# Side-chain changes in an antibody Fv modelled against acyl carrier protein

The target is a bacterial acyl carrier protein: MTNSQDIAQRVRQVLAQQARLSHDALTLDDTADLYQAGMTSHASVNVMLALEAEFDVEFPDHMLTRAVFASISAITAAVARLTDA

The starting Fv, with heavy (HC) and light (LC) chains each numbered sequentially: VH: EVQLVQSGAEVKKPGASVKVSCKASGYTFTDLNLHWVRQAPGQGLEWIGGIFLFFGKIKYRQKFQGRVTMTADTSTSTVYMELSSLRSEDTAVYYCAREVFYPVSTTSYAYFDVWGQGTLVTVSS VL: DVQVTQSPSSLSASVGDRVTITCRSSQSLDYSNGGNFVSWYLHKPGKAPQLLIYEVSNRASGVPDRFSGSGSGTDFTLTISSLQPEDFATYYCMQLVGNIYTFGQGTKVEIK

Folding the sequences together gives this model.
């Protein structure tokens, strides 16, 4: 499993627990819009905090945008950036 | 076309307050963050603070804490910056600027791609 | 707070000259991954600032390849390999540290 694929799987697990999606987070398309799939703004805060705990990172203020949290692929890329050291 | 359009020039006396507006168009207002930057005559650019619209967070440079208030009106896609207890050294051109995120690239979010035209605020007795 | 110092504060140059501007932070840019949130802006009187370089070395859309950026840690450089008439302006670096955006004091590039 590649580092990116490992991150994406862990992101899916966080979303499954926190995002209150109308679809199964484990099978949802990586590019699907999570807000259209049922994630609320309130749930996205919980997702952010759970991702910080899962990956031992802190999202900087400038990443706190809809676009970063709008899809599995966007979250995965942001987490990869924060963990790539 | 993405645009940031600011309110007009202001002349104020020391001790007064000023409120500058920045109206955004051409994109979804709450998707990206807006910042205020000023330039005093003969000086460089100085970041004042930012409003992180989607998560509803505001950050000010410590120097301005207690004198600056930033607010947003999503119904008009407008951000406001109010600076109180004005001094002559607050004379400057005030800019709003949009901070960008590119979803297909996640390498950088820390730059300002679109700027307002600037608002001259003059503080004189 | 982070201090960001540019050098030189001003310079005079001729068309065709190689120009180098340095930006130094009092603290290293580090999100634990070695990423650097350094950007460079061009500013002409009566106009809004214009983005040239983001994340140390990436040219913004439409920026000519004579502009390049480099650096790491606390020291960053903007280079104009062959100065053109439209390049006479004031240049600013900006650094993001601790969620605080800090501009250098600027470097004015003037015609000799």

All structures and outcomes here are computed predictions, and none is measured in an assay.

## Design 1

For the variant with LC G34→W, LC N99→V and LC Y101→L, predicted binding strength shrinks sharply. LC N99 originally hydrogen-bonds to the backbone of target D61, which a valine side chain cannot do. That loss may contribute, but the variant has no reliable pose and the three effects cannot be separated. The starting Fv remains the working design.

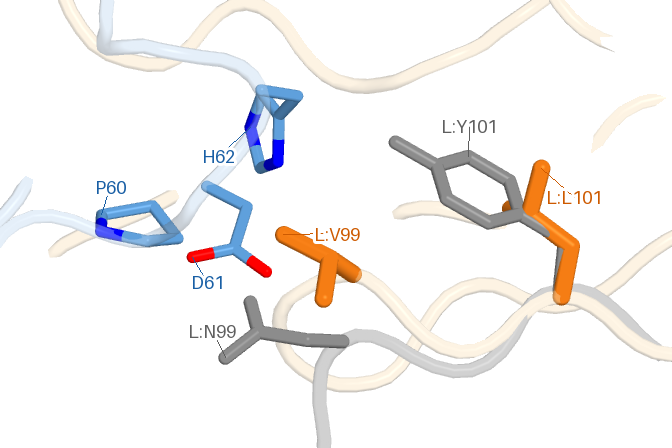
LC N99→V and LC Y101→L overlaid on the earlier pose, with old side chains gray, new ones orange and target P60, D61 and H62 blue. Only one of the repeated predictions is pictured each time, with dashes for its possible hydrogen bonds; a bond that most other predictions lack is treated as absent in the text.

## Design 2

With HC F52→Y and HC F55→S, the modelled grip on the target loosens greatly. In the working design, HC F52 rests against target D61, and HC F55 against target V45, L64, T65 and F69. Serine probably leaves that largely hydrophobic patch uncovered, although the variant cannot be placed with confidence.

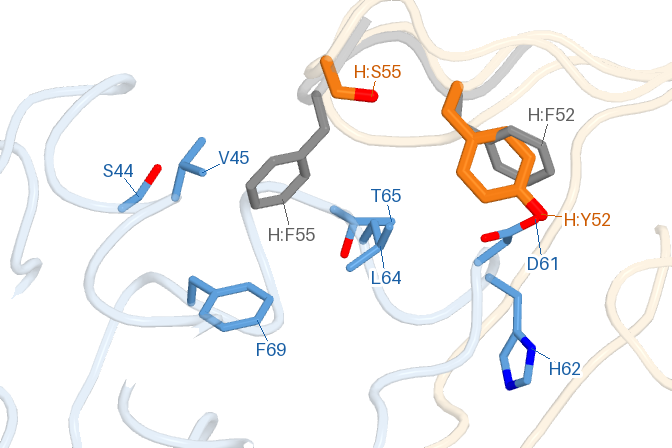
HC F55→S and HC F52→Y overlaid on the earlier pose, near target V45, D61, L64 and F69.

## Design 3

As a result of HC F54→Y, HC F55→V and HC T106→E, predicted affinity decreases steeply. HC F54 ordinarily lies against target Y35, T65 and R66, while HC T106 only grazes target R81. No dependable pose emerges, but losing the HC F55 ring is again a plausible cause.

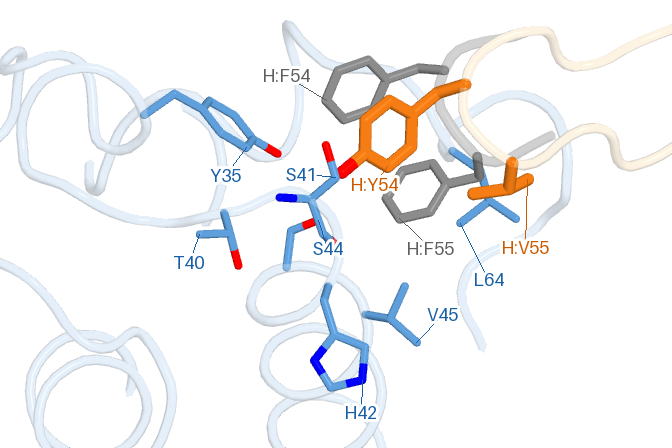
HC F54→Y and HC F55→V overlaid on the earlier pose, near target Y35, S44, V45 and L64.

## Design 4

The HC T106→I variant is predicted to engage the target about as strongly as the working design does. Threonine at this CDR-H3 position scarcely reaches target R81, and isoleucine makes no lasting contact, so little seems to be at stake. The change is not kept.

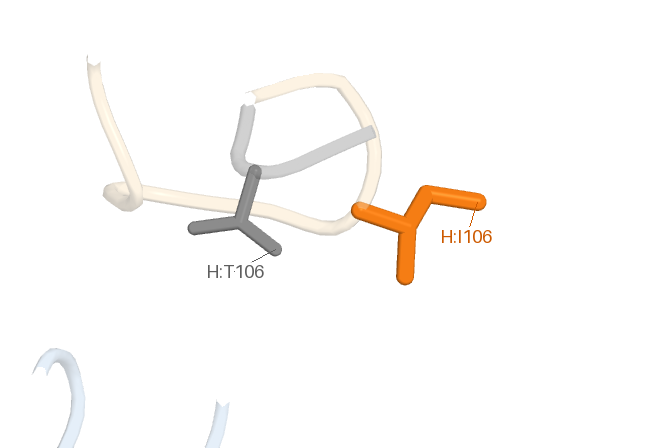
HC T106→I, with the old binder overlaid on the new pose and no target residue near enough to draw.

## Design 5

Together, HC N33→Q and HC F54→L push predicted binding downward. HC N33, in CDR-H1, initially skims target D61, H62, L64 and T65. A longer glutamine might crowd that stretch, and leucine might cover target Y35 and R66 less well than a ring, but the pose is too uncertain to tell.

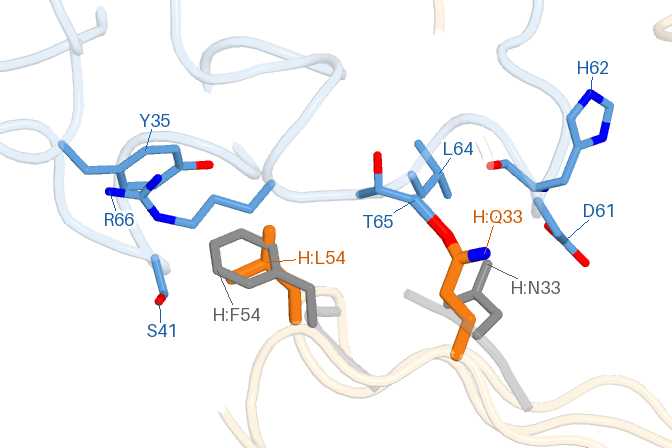
HC F54→L and HC N33→Q near target Y35, D61, T65 and R66.

## Design 6

The variant with HC T107→G, LC Y31→S and LC N33→S, modelled with the target, appears to be a stronger binder. In CDR-L1, LC Y31 gives up its packing against target P60 and H62, and LC N33 its contact with target D84. Both serines touch the target only lightly, as HC 107 does before and after. The LC G34 backbone gains a hydrogen bond to target R81, suggesting that smaller side chains let the loop settle differently. All three changes enter the working design.

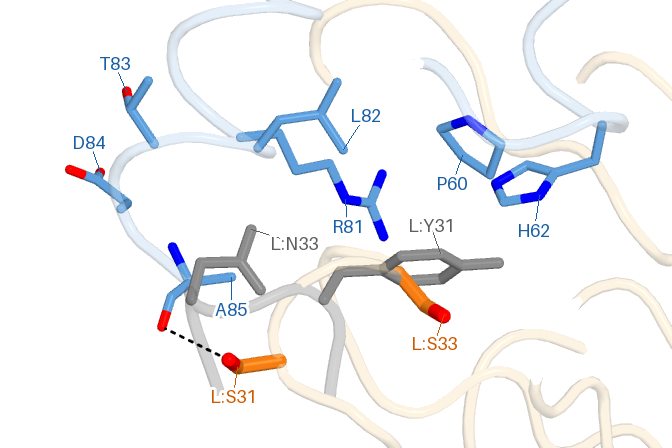
LC Y31→S and LC N33→S near target P60, H62, R81 and D84.

## Design 7

For the variant with HC E99→L, LC S32→I and LC S33→V, computed binding strength shrinks. LC I32 gains a backbone hydrogen bond to target R81, and LC V33 meets target L82 and A85. However, HC 99 and HC Y109 lose contact with target H62, and the salt bridge from LC E55 to target R81 breaks. These losses may outweigh the gains.

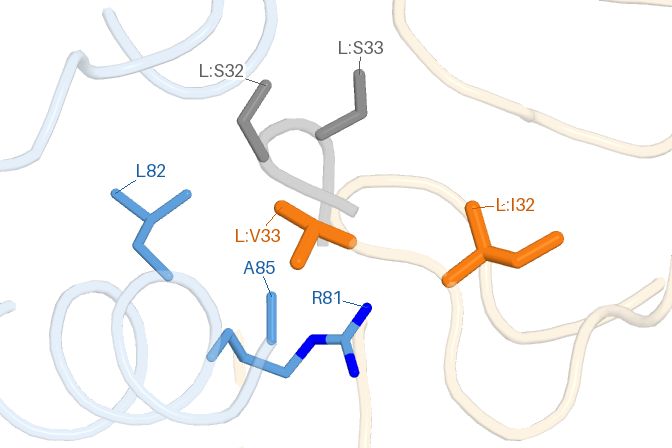
LC S33→V and LC S32→I near target R81, L82 and A85.

## Design 8

The predicted grip of the HC F52→M variant tightens greatly. Methionine keeps this CDR-H2 position's contact with target D61 and also reaches target L64. Its flexible, nonpolar chain probably follows the surface better than a rigid ring. The change is carried forward.

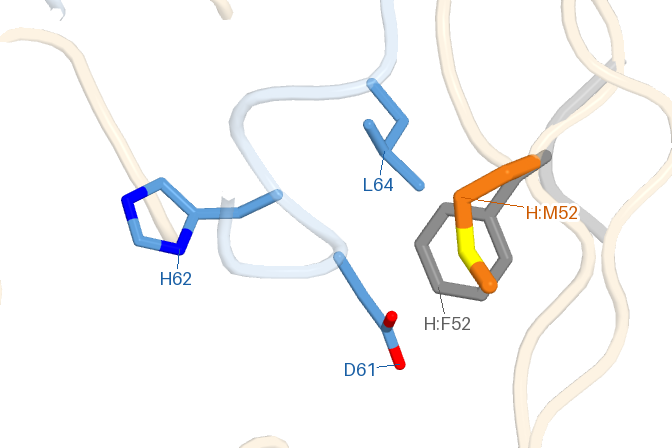
HC F52→M near target D61, H62 and L64.

## Design 9

As a result of HC F54→Q, HC Y109→R and LC G34→E, expected affinity decreases sharply. The changes remove aromatic rings that lie against target Y35, T65 and R66 (HC F54) and target H62 (HC Y109). They also add a charge where the LC G34 backbone bonds to target R81. Without a trustworthy pose, none can be singled out.

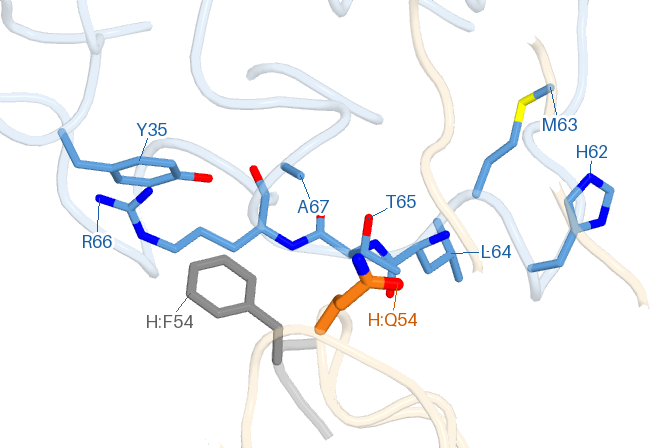
HC F54→Q overlaid on the earlier pose, near target Y35, T65 and R66.

## Design 10

The variant with HC F54→Y, HC E99→D and LC Y101→G is predicted to engage the target far less strongly than the working design does. Beforehand, HC E99 presses against target H62 and LC Y101 brushes it. Shortening both may leave the histidine poorly supported. The pose is unresolved, as is the effect of the added hydroxyl at HC 54.

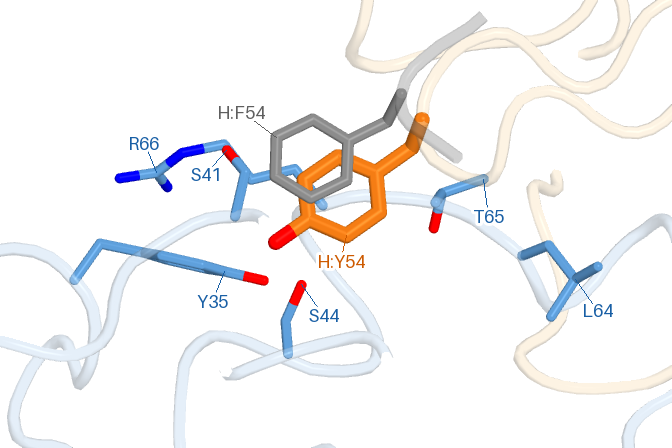
HC F54→Y overlaid on the earlier pose, near target Y35, S41, S44 and R66.

## Design 11

In combination, HC F55→L, HC Y109→E and HC A110→S push modelled binding far downward. In the working design, HC F55 covers target V45, M48, L64, T65 and F69, while HC Y109 and HC A110 flank target H62. A smaller residue on the patch and more polar ones by the histidine could weaken both sites, though no convincing pose confirms this.

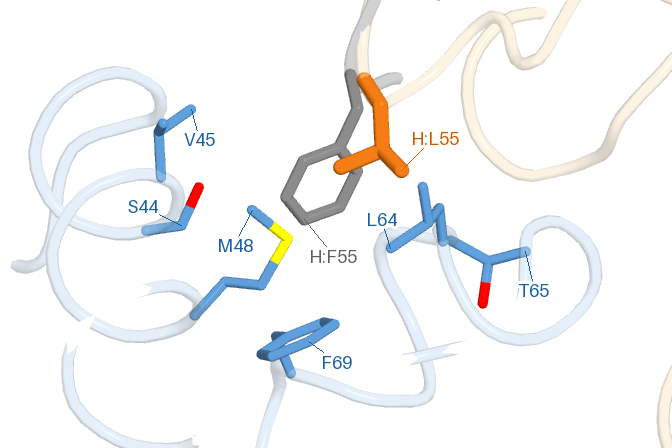
HC F55→L overlaid on the earlier pose, near target V45, M48, L64 and F69.

## Design 12

The variant with HC M52→Y, HC T106→D and HC A110→V, modelled in the complex, appears to be a weaker binder. HC Y52 touches target D61 but misses target L64. Target R81 loses both its backbone hydrogen bond with HC 106 and its salt bridge with LC E55, while HC V110 still meets target H62. Any of the lost contacts could contribute.

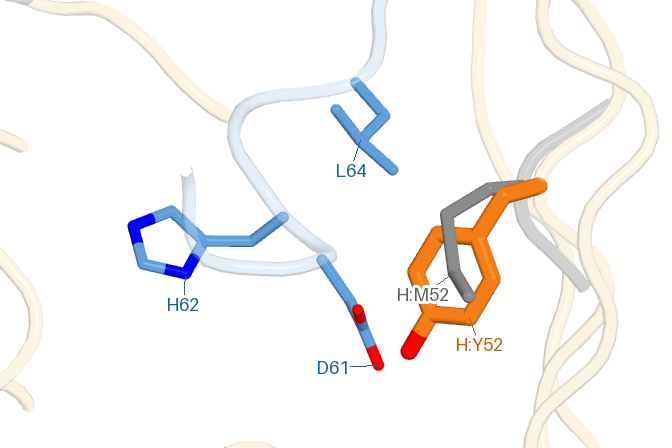
HC M52→Y near target D61, H62 and L64.

## Design 13

For the variant with HC N33→L and LC L96→Y, predicted binding strength shrinks greatly. HC N33 in the working design hydrogen-bonds to the backbone of target D61, and leucine has no polar group to take over. Tyrosine also adds bulk where LC L96 meets target H62. Either could matter, as the complex cannot be modelled reliably.

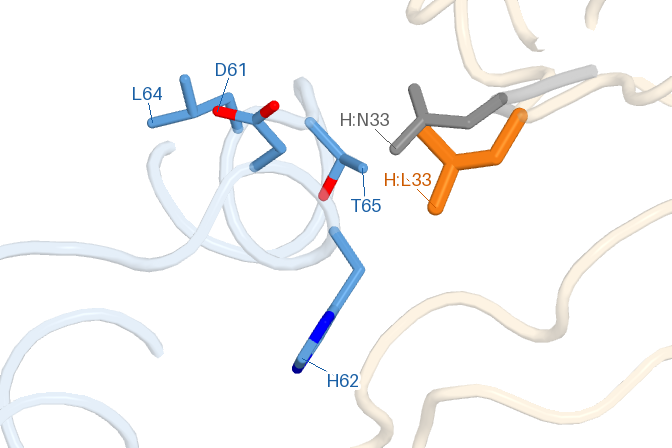
HC N33→L near target D61, H62, L64 and T65.

## Design 14

The computed grip of the LC L96→F variant neither tightens nor loosens appreciably. Phenylalanine retains target H62 and adds target P60, while HC F101 shifts from target A67 toward target H62 and M63. A ring is thus tolerated here, which points to HC N33→L or the tyrosine hydroxyl as the problem in design 13. The working design keeps leucine.

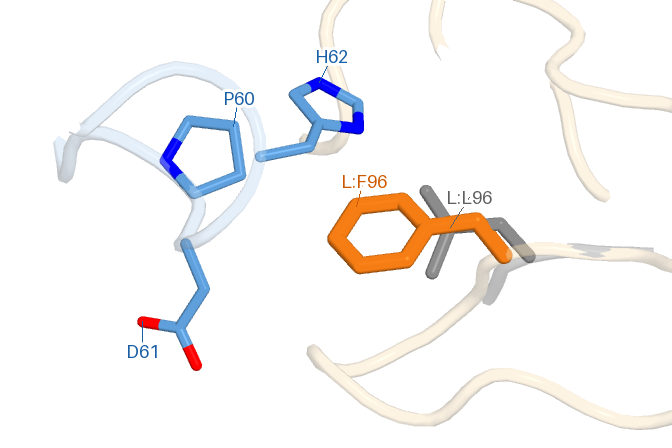
LC L96→F near target P60, D61 and H62.

## Design 15

As a result of LC N99→E, predicted affinity decreases steeply. Glutamate preserves this CDR-L3 position's hydrogen bond to the backbone of target D61, adds hydrogen bonding to target H62 and contacts target P60. It also brings a negative charge close to the target D61 carboxylate, and that repulsion probably outweighs the additions.

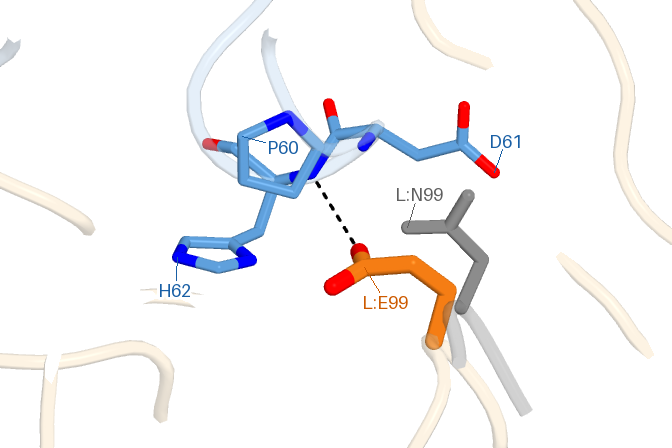
LC N99→E near target P60, D61 and H62.

## Design 16

The variant with HC M52→Y and LC G34→L is expected to engage the target far less strongly than the working design does. HC Y52 again fails to reach target L64, whereas LC L34 retains the backbone hydrogen bond to target R81. The lost packing fits designs 8 and 12, but the contacts do not fully explain so large a drop.

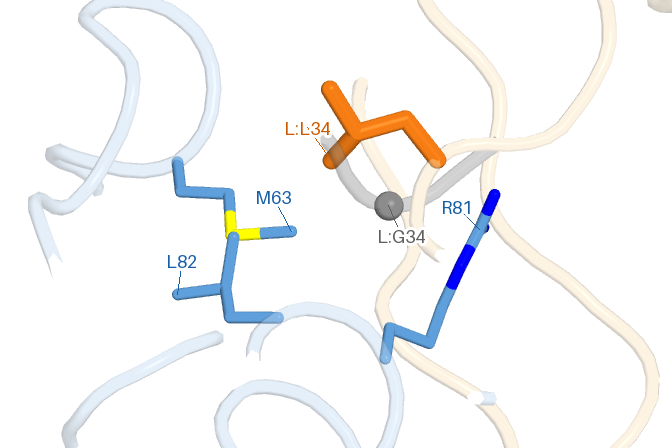
LC G34→L near target M63, R81 and L82.

## Design 17

On its own, HC F55→W pushes predicted binding downward. Like phenylalanine, tryptophan contacts target V45, M48, L64, T65 and F69, and it adds a hydrogen bond to the backbone of target T65. These contacts do not account for the decline; the larger ring may simply fit less comfortably.

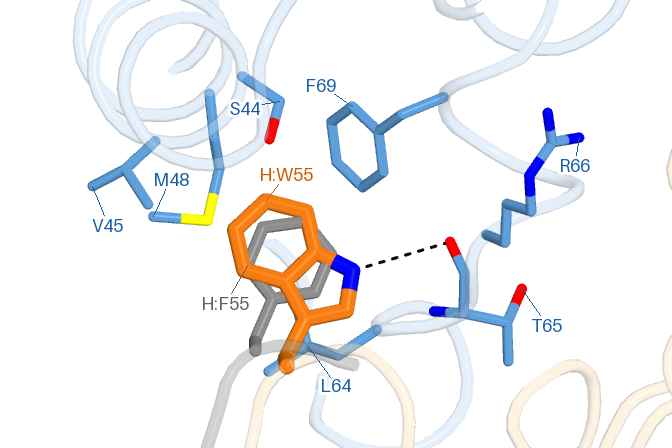
HC F55→W near target V45, M48, L64, T65 and F69.

## Design 18

The variant with HC F54→W and HC P103→I, modelled with the target, appears to be a stronger binder. HC W54 keeps target Y35, T65 and R66, extends to target S41 and hydrogen-bonds to target S44, as an indole can and a phenyl ring cannot. Where HC P103 only skimmed target A67 and A74, isoleucine lies against the helical target residues A77, A78 and R81.

Elsewhere, HC N33 gains a hydrogen bond to the backbone of target L64, while LC G34 loses its bond to target R81 and HC A110 leaves target H62. Either change or both may supply the benefit, and both are kept.

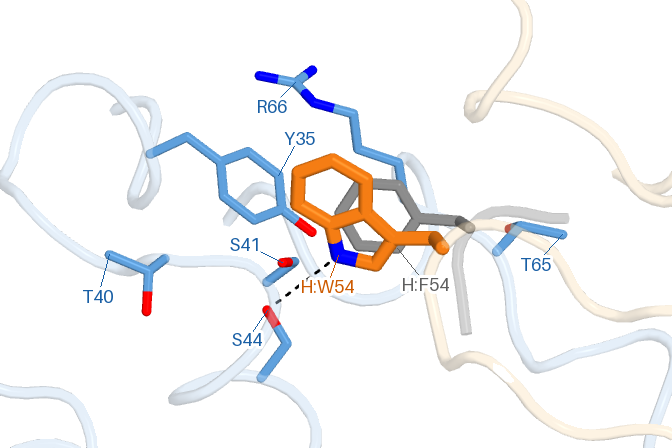
HC F54→W near target Y35, S41, S44, T65 and R66.

## Final design

Design 18 ranks best overall, with predicted binding far stronger than that of the starting Fv. It carries HC F52→M, HC F54→W, HC P103→I, HC T107→G, LC Y31→S and LC N33→S.

Its sequence is: VH: EVQLVQSGAEVKKPGASVKVSCKASGYTFTDLNLHWVRQAPGQGLEWIGGIMLWFGKIKYRQKFQGRVTMTADTSTSTVYMELSSLRSEDTAVYYCAREVFYIVSTGSYAYFDVWGQGTLVTVSS VL: DVQVTQSPSSLSASVGDRVTITCRSSQSLDSSSGGNFVSWYLHKPGKAPQLLIYEVSNRASGVPDRFSGSGSGTDFTLTISSLQPEDFATYYCMQLVGNIYTFGQGTKVEIK

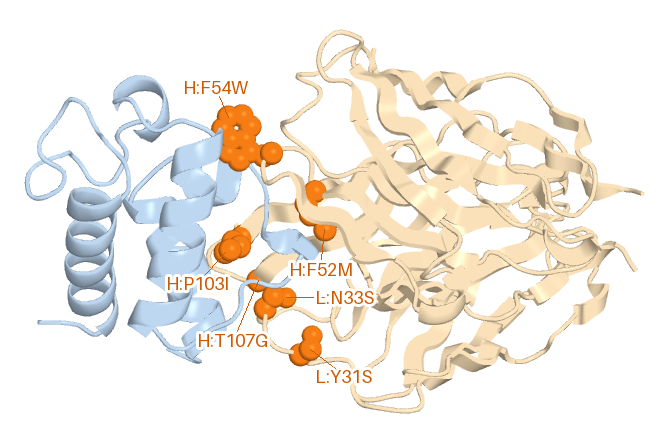
The final complex, with the target pale blue, the binder pale orange and side chains that differ from the start as orange spheres.

## What the predictions favor

The predictions favor a hydrophobic CDR-H2: flexible methionine at HC 52 against target D61 and L64, and phenylalanine at HC 55 on the patch around target V45, M48 and F69. Tryptophan at HC 54 and isoleucine at HC 103 are favored as a pair, and small residues at HC 107, LC 31 and LC 33 as a group.

The best model also offers polar partners: HC K57 forms a salt bridge with target D61, and neutral asparagines at HC 33 and LC 99 hydrogen-bond to the target backbone. HC E99, HC F101, LC F37 and LC L96 surround target H62.

The clearest things to avoid are a negative charge at LC 99 and tryptophan at HC 55. Tyrosine at HC 52 and nonaromatic residues at HC 54 or HC 55 also fare poorly, though always alongside other changes. Extra contacts appear to improve predicted binding only when the side chain's shape and charge suit the site.